User: Which surface of the target does this nanobody cover? The target is an acyl carrier protein from Nonomuraea.

Target: MDELTTAVRAAWEQSLNVSVGDDADFFRLGGDSMKAITICAKVEESCQVRPRLRVLFDNPRFDAYVNAVSEIVREKRP

Starting nanobody: EVQLVESGGGVVQPGGSLRLSCAASGSTSNVQTMAWYRQAPGKQRELVALIDRRGSTYSADSVKGRFTISRVNAKDTVYLQMNSLRPEDTALYYCYMLRRGRDGWEEYWGQGTLVTVSS

Predicted structure:
């Protein structure tokens, strides 16, 4: 569980160039479509699933995004 | 509400070119992203190219250098110029729009236009 959160936080921090807390908001941190694509690619590299772009836009709070990605990972792994 | 209509698909030989068009109609304010996706039979739908509201573009590695997304006149028409087509580019190509509506993000898909690359 903490491994997923750690990977997603790294993806956000590397793509947005800022520290990311659990209540961080993607758009308030300067997120855009290009950064969202970068985040999705980093998540795929770490977690072997590639979330659709809308997942981040629908869940822009960091903790909400981690939960959404967690659901996708659980559906893909037996 | 928004409707997306693709056109320009068809059958071409390997090495050929096609230009896909996507026209948006309806309320097209606050568009964040327009994109082209494709889906080959038995495969997942994949992002091919994207243009954001600032005009920055992305192309997937599999098509980089061959496909170019562009937008004309900020009136929400996008094109996908496809050059040096290969059999593996055969797919149904979908136009996609992400915009900010009154009650949240809205996602719109076109019906798709078929591209077949065969010798």
């Amino acid at each position: 569980m903490d491994e997923l959160t750690t990977a997603v936080r790294a993806a956000w921090e590397q793509s947005l160039n800022v520290s990311v807390g659990d209540d961080a908001d993607f758009f308030r941190l300067g997120g855009d479509s290009m950064k969202a694509i970068t985040i999705c690619a980093k998540v795929e590299e770490s977690c072997q699933v590639r979330p659709r772009l809308r997942v981040l836009f629908d869940n822009p709070r960091f903790d909400a995004y981690v939960n959404a990605v967690s659901e996708i990972v659980r559906e893909k792994r037996p | 509400e928004v409707q997306l209509v693709e056109s320009g698909g068809g059958v071409v030989q390997p090495g050929g070119s096609l230009r896909l068009s996507c026209a948006a109609s309806g309320s097209t304010s606050n568009v964040q992203t327009m994109a082209w996706y494709r889906q080959a039979p038995g495969k997942q739908r994949e992002l091919v190219a994207l243009i954001d509201r600032r005009g920055s573009t992305y192309s997937a590695d599999s098509v980089k250098g061959r496909f170019t997304i562009s937008r004309v006149n900020a009136k929400d028409t996008v094109y996908l110029q496809m050059n040096s087509l290969r059999p593996e580019d055969t797919a149904l190509y979908y136009c996609y729009m992400l915009r900010r509506g009154r009650d949240g993000w809205e996602e719109y898909w076109g019906q798709g236009t078929l591209v077949t690359v065969s010798s």

Reply: It covers a mostly helical patch including target S33, M34, I37, R54 and F57. Every structure and outcome here is a computed prediction, with no measurement behind it. Numbering runs sequentially along each chain, without an antibody scheme.

User: Call the best design so far the parent sequence, and compare each mutant with it. Rate the binder swaps S56D/Y58R as positive, negative or null for affinity.

Reply: Negative, by prediction. In CDR2, S56 rests against target M34, and Y58 against M34 and I37. The mutant has no reliable placement, perhaps because two charged side chains suit this greasy patch poorly.

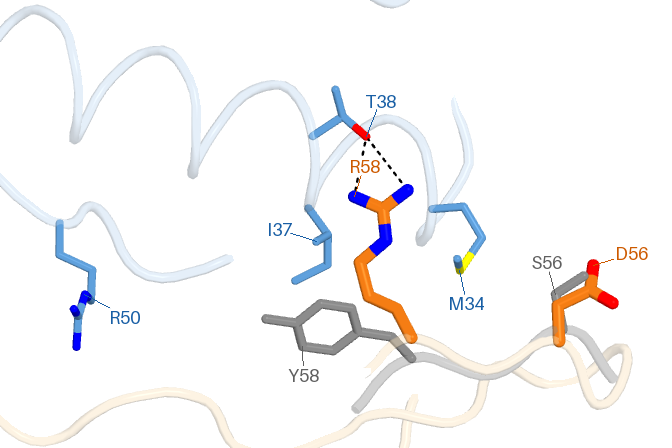
S56D/Y58R near target M34, I37, T38 and R50, with old side chains gray, new ones orange and target residues blue. Each close-up shows one of several predicted models, with close polar atoms joined by dashes; the text counts only contacts that most of the models share.

User: Is L50N/Y58T something I'd regret ordering?

Reply: Probably; predicted binding gets worse. Both original CDR2 residues cover target I37, with L50 also reaching target S33 and Y58 target M34. The polar replacements probably bury less hydrophobic surface, though their arrangement is uncertain.

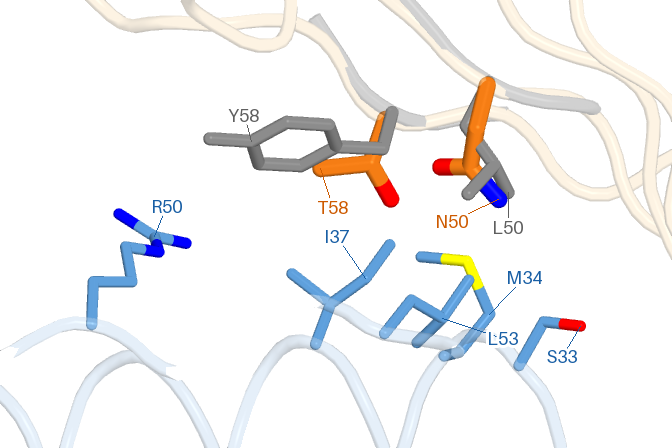
L50N/Y58T laid onto the parent's pose, near target S33, M34 and I37.

User: Is T57A/Y58R tolerated without loss of affinity?

Reply: Yes, predicted affinity is about unchanged, so the parent sequence stays. Binder position 57 only grazes target M34 either way. R58 gives up target I37 but keeps M34 and hydrogen-bonds to T38, while binder L50 gains contact with M34. These changes may offset each other.

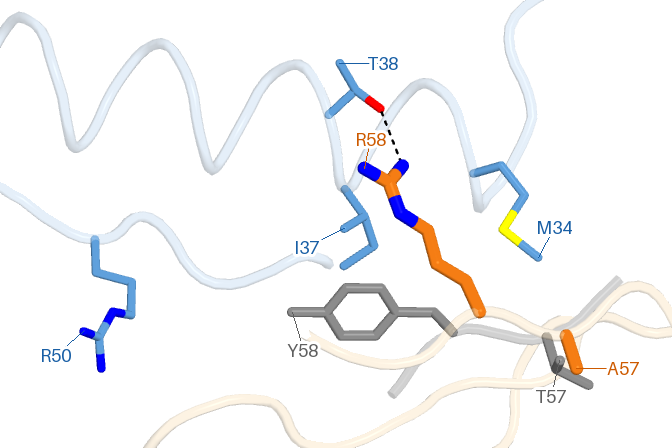
T57A/Y58R near target M34, I37 and T38.

User: Is Q32E/E107D harmful or helpful?

Reply: Helpful, the prediction says, and this becomes the parent sequence. In CDR1, E32 stays against target F57 but lacks the glutamine's hydrogen bond to target S33. In CDR3, the shorter D107 keeps contact with target R54 and adds a salt bridge to target R52. That bridge is a plausible cause, although the swaps come together.

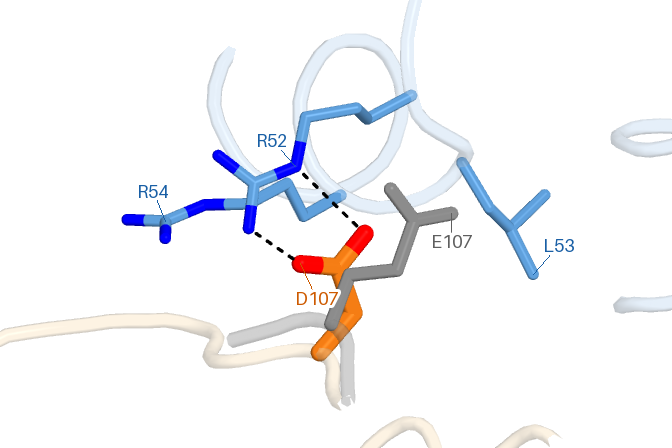
E107D near target R52, L53 and R54, with the old binder laid onto the new pose.

User: Which direction does binding move with D107N?

Reply: Sharply downward in the model. Asparagine is about the size of aspartate but lacks the charge that pairs with target R52. No dependable complex emerges, suggesting that the charge matters.

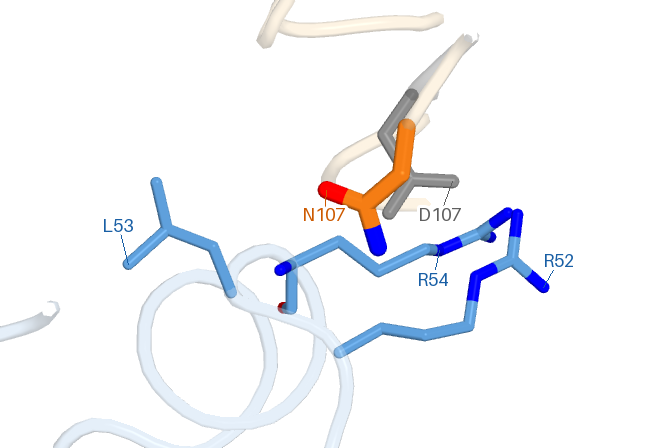
D107N laid onto the parent's pose, near target R52, L53 and R54.

User: How would you rate Y96K for affinity?

Reply: Strongly negative, as computed. Y96, at the base of CDR3, lies against target L53. Lysine would replace an aromatic ring with a charge beside that leucine, which may be why the mutant's docking is uncertain.

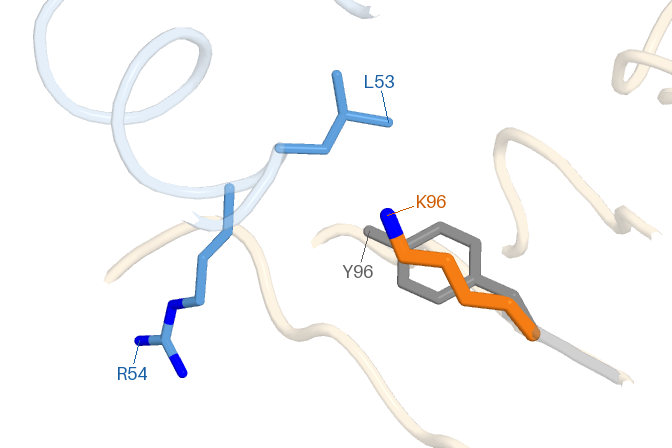
Y96K laid onto the parent's pose, near target L53 and R54.

User: Would I regret ordering E32W/L98D?

Reply: Probably; predicted binding gets far worse. Binder E32 touches target F57, and L98 in CDR3 nestles among target L53, R54 and F57. The mutant finds no convincing fit. Burying aspartate is likely costly, but the bulky tryptophan could contribute.

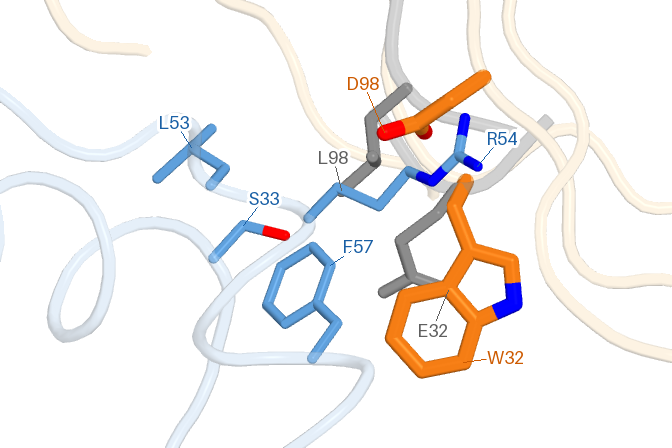
E32W/L98D near target S33, L53, R54 and F57.

User: Is L50K/Y96S tolerated?

Reply: No, much of the predicted affinity is lost. Binder L50 covers target S33 and I37, and Y96 covers target L53. Charging one and shrinking the other plausibly weakens both hydrophobic contacts, though there is no trustworthy structure to inspect.

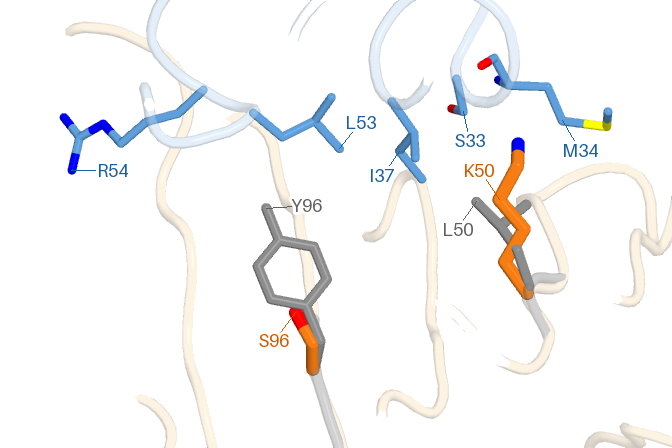
L50K/Y96S laid onto the parent's pose, near target S33, I37 and L53.

User: Does T57I harm or help?

Reply: It is predicted to help, and it joins the parent sequence. T57 in CDR2 has no consistent target contact. Isoleucine only brushes target M34, while neighbouring binder S56 settles against that methionine. The swap may help position the loop, but direct contact explains little.

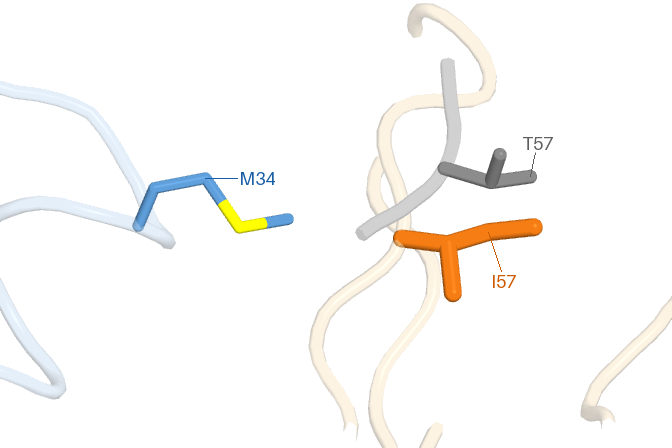
T57I near target M34.

User: Which way does binding go with L50F/I57P?

Reply: Downward, by prediction. F50 reaches target S33 and M34 as well as I37, but P57 makes no stable contact. Binder D52 and S56 leave M34, and binder R54 loses a salt bridge to target D32. Either proline or the larger ring may disturb CDR2.

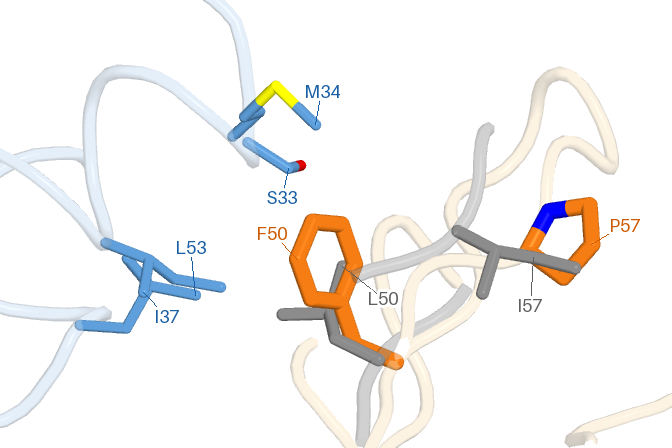
L50F/I57P near target S33, M34 and I37.

User: Rate T33F/Y58F: positive, negative or null?

Reply: Strongly positive in the model, and both swaps enter the parent sequence. In CDR1, position 33 trades a hydrogen bond to target S33 for packing against target L53 and F57. F58 holds target M34 and I37 as tyrosine does. Binder E32 and R54 lose polar contacts, but the added hydrophobic burial seems to outweigh that.

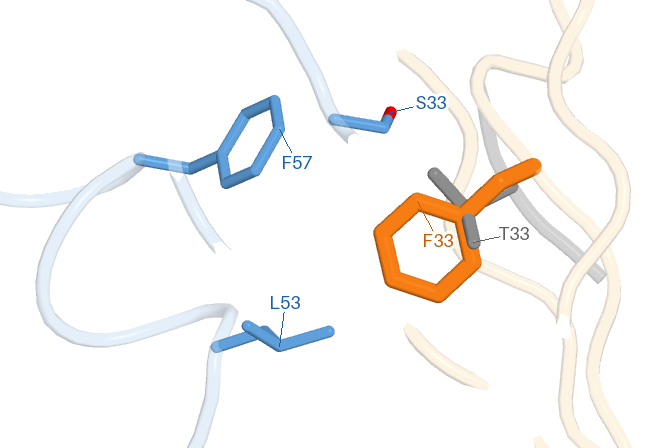
T33F near target S33, L53 and F57.

User: Is F33L an order I'd regret?

Reply: Probably; expected binding is far worse. Leucine only skims target S33 and L53 and loses F57. Hydrophobicity alone seems insufficient here without the ring's reach and flat face.

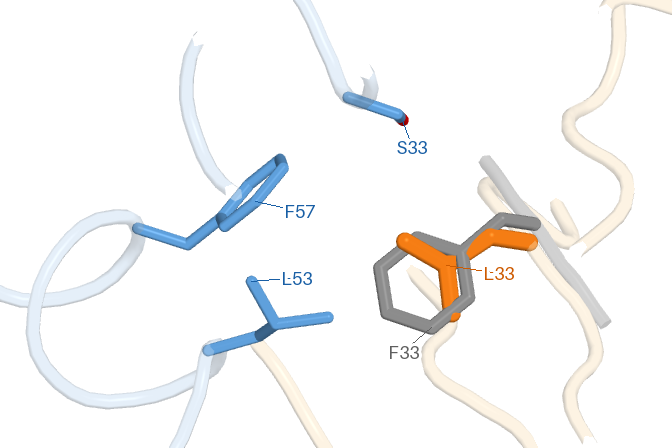
F33L near target S33, L53 and F57.

User: Can the binder take L98F without losing affinity?

Reply: No, predicted affinity falls steeply. F98 touches target L53 and R54 in addition to F57, but the binder shifts. Despite new contacts elsewhere, its E32 and F33 lose target F57, and its L50 loses target I37. The ring probably crowds out better packing.

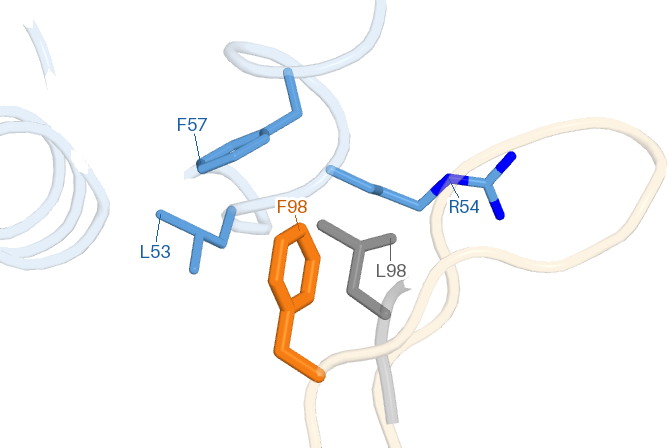
L98F near target L53, R54 and F57.

User: Is W105Y/D107E helpful or harmful?

Reply: Very harmful, as modelled. In CDR3, W105 lies against target F57 and hydrogen-bonds to its backbone, while D107 now bridges both target R52 and R54. The mutant cannot be placed with confidence. A smaller ring and a longer acid keep the general chemistry but may spoil the geometry.

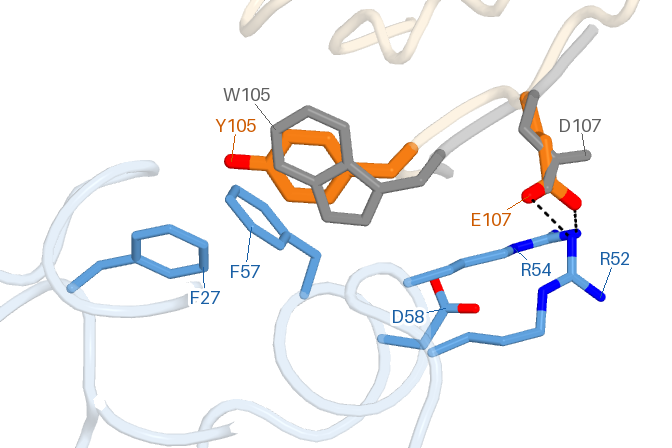
W105Y/D107E near target R52, R54 and F57.

User: Where does binding move with L98I/W105L?

Reply: Far downward, by prediction. Both original side chains press on target F57. Earlier branching at 98 and loss of the broad ring at 105 may loosen that grip, though the mutant's binding mode is unresolved.

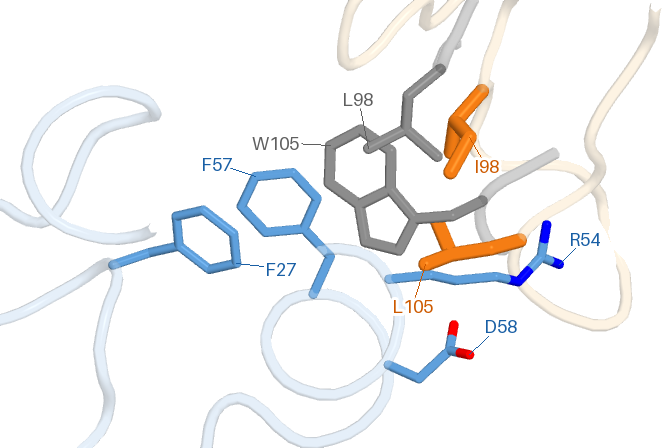
L98I/W105L near target F27, R54 and F57.

User: What rating does R54Y/W105N on the binder get?

Reply: Strongly negative for computed affinity. Binder position 54, in CDR2, has no lasting target contact before or after. N105 keeps the hydrogen bonds to target R54 and F57 and adds one to D58, but no longer packs against F57. Hydrogen bonds seem a poor substitute for the ring, although R54Y may contribute.

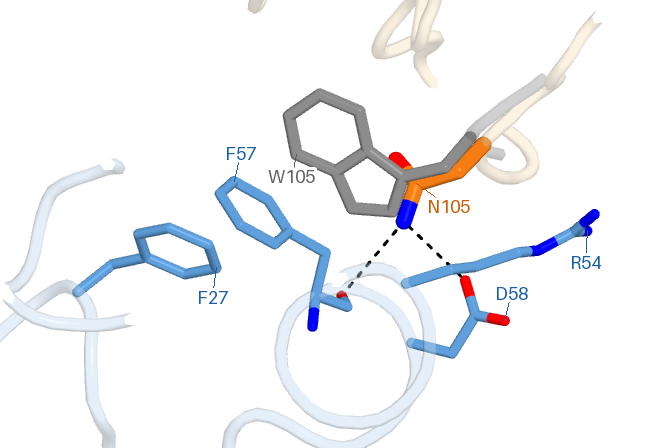
W105N near target R54, F57 and D58.

User: Binding-wise, would I regret I57Q/L98Y?

Reply: Probably; the prediction is far worse. In the parent sequence, I57 grazes target M34 and L98 meets target F57. The mutant has no clear docking arrangement. Tyrosine may crowd the site as phenylalanine seems to, but glutamine's share is unknown.

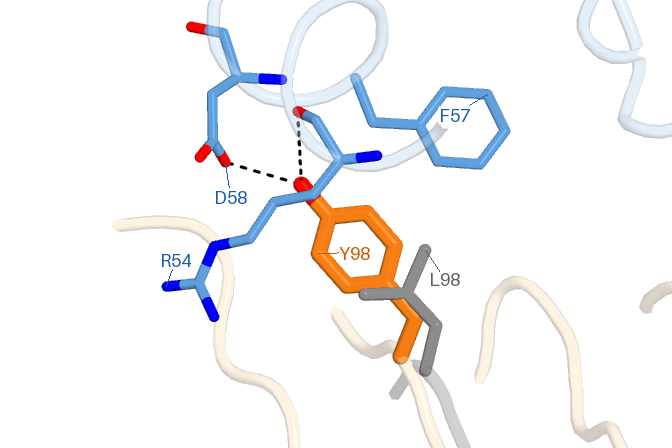
L98Y near target R54, F57 and D58.

User: Is F58V tolerated without loss of affinity?

Reply: No, the predicted loss is large. Valine still touches target M34 and I37, and binder R54 even regains its salt bridge to target D32, so the contacts alone don't explain it. The smaller side chain may cover the patch less fully.

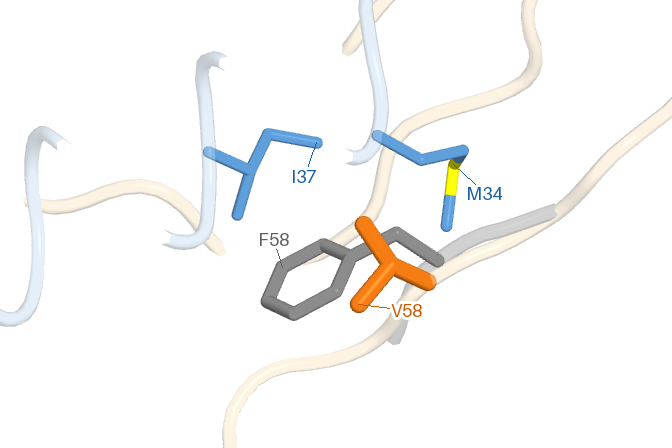
F58V near target M34 and I37.

User: Which design comes out best overall?

Reply: The one carrying Q32E/T33F/T57I/Y58F/E107D. It is predicted to bind far better than the start, with a confidently modelled interface.

Final sequence: EVQLVESGGGVVQPGGSLRLSCAASGSTSNVEFMAWYRQAPGKQRELVALIDRRGSIFSADSVKGRFTISRVNAKDTVYLQMNSLRPEDTALYYCYMLRRGRDGWEDYWGQGTLVTVSS

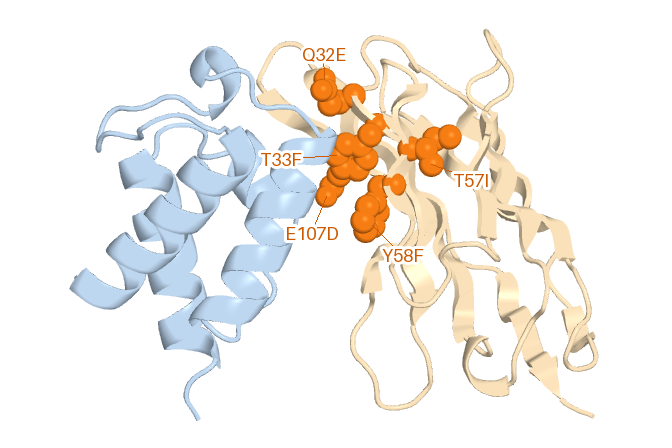
The whole final complex, with the target pale blue, the binder pale orange and side chains that differ from the start as orange spheres.

User: What does this target want from a binder?

Reply: The predictions favor a close hydrophobic fit around target L53 and F57, supplied by an aromatic ring at binder position 33, leucine at 98 and tryptophan at 105. Over target M34 and I37, they favor an aromatic residue at binder 58, with L50 and framework L47 also covering I37. Isoleucine at binder 57 helps, perhaps indirectly, and Y96 is worth keeping. Target R52 and R54 are best met by aspartate at binder 107.

They argue against neutralizing 107, putting lysine at 96, enlarging 98, or trading the rings at 33 and 58 for smaller aliphatic side chains. Every mutant replacing L50 or W105 also fares worse, though each carries a second swap. Extra contacts at one position appear to be of little use when they displace the surrounding packing.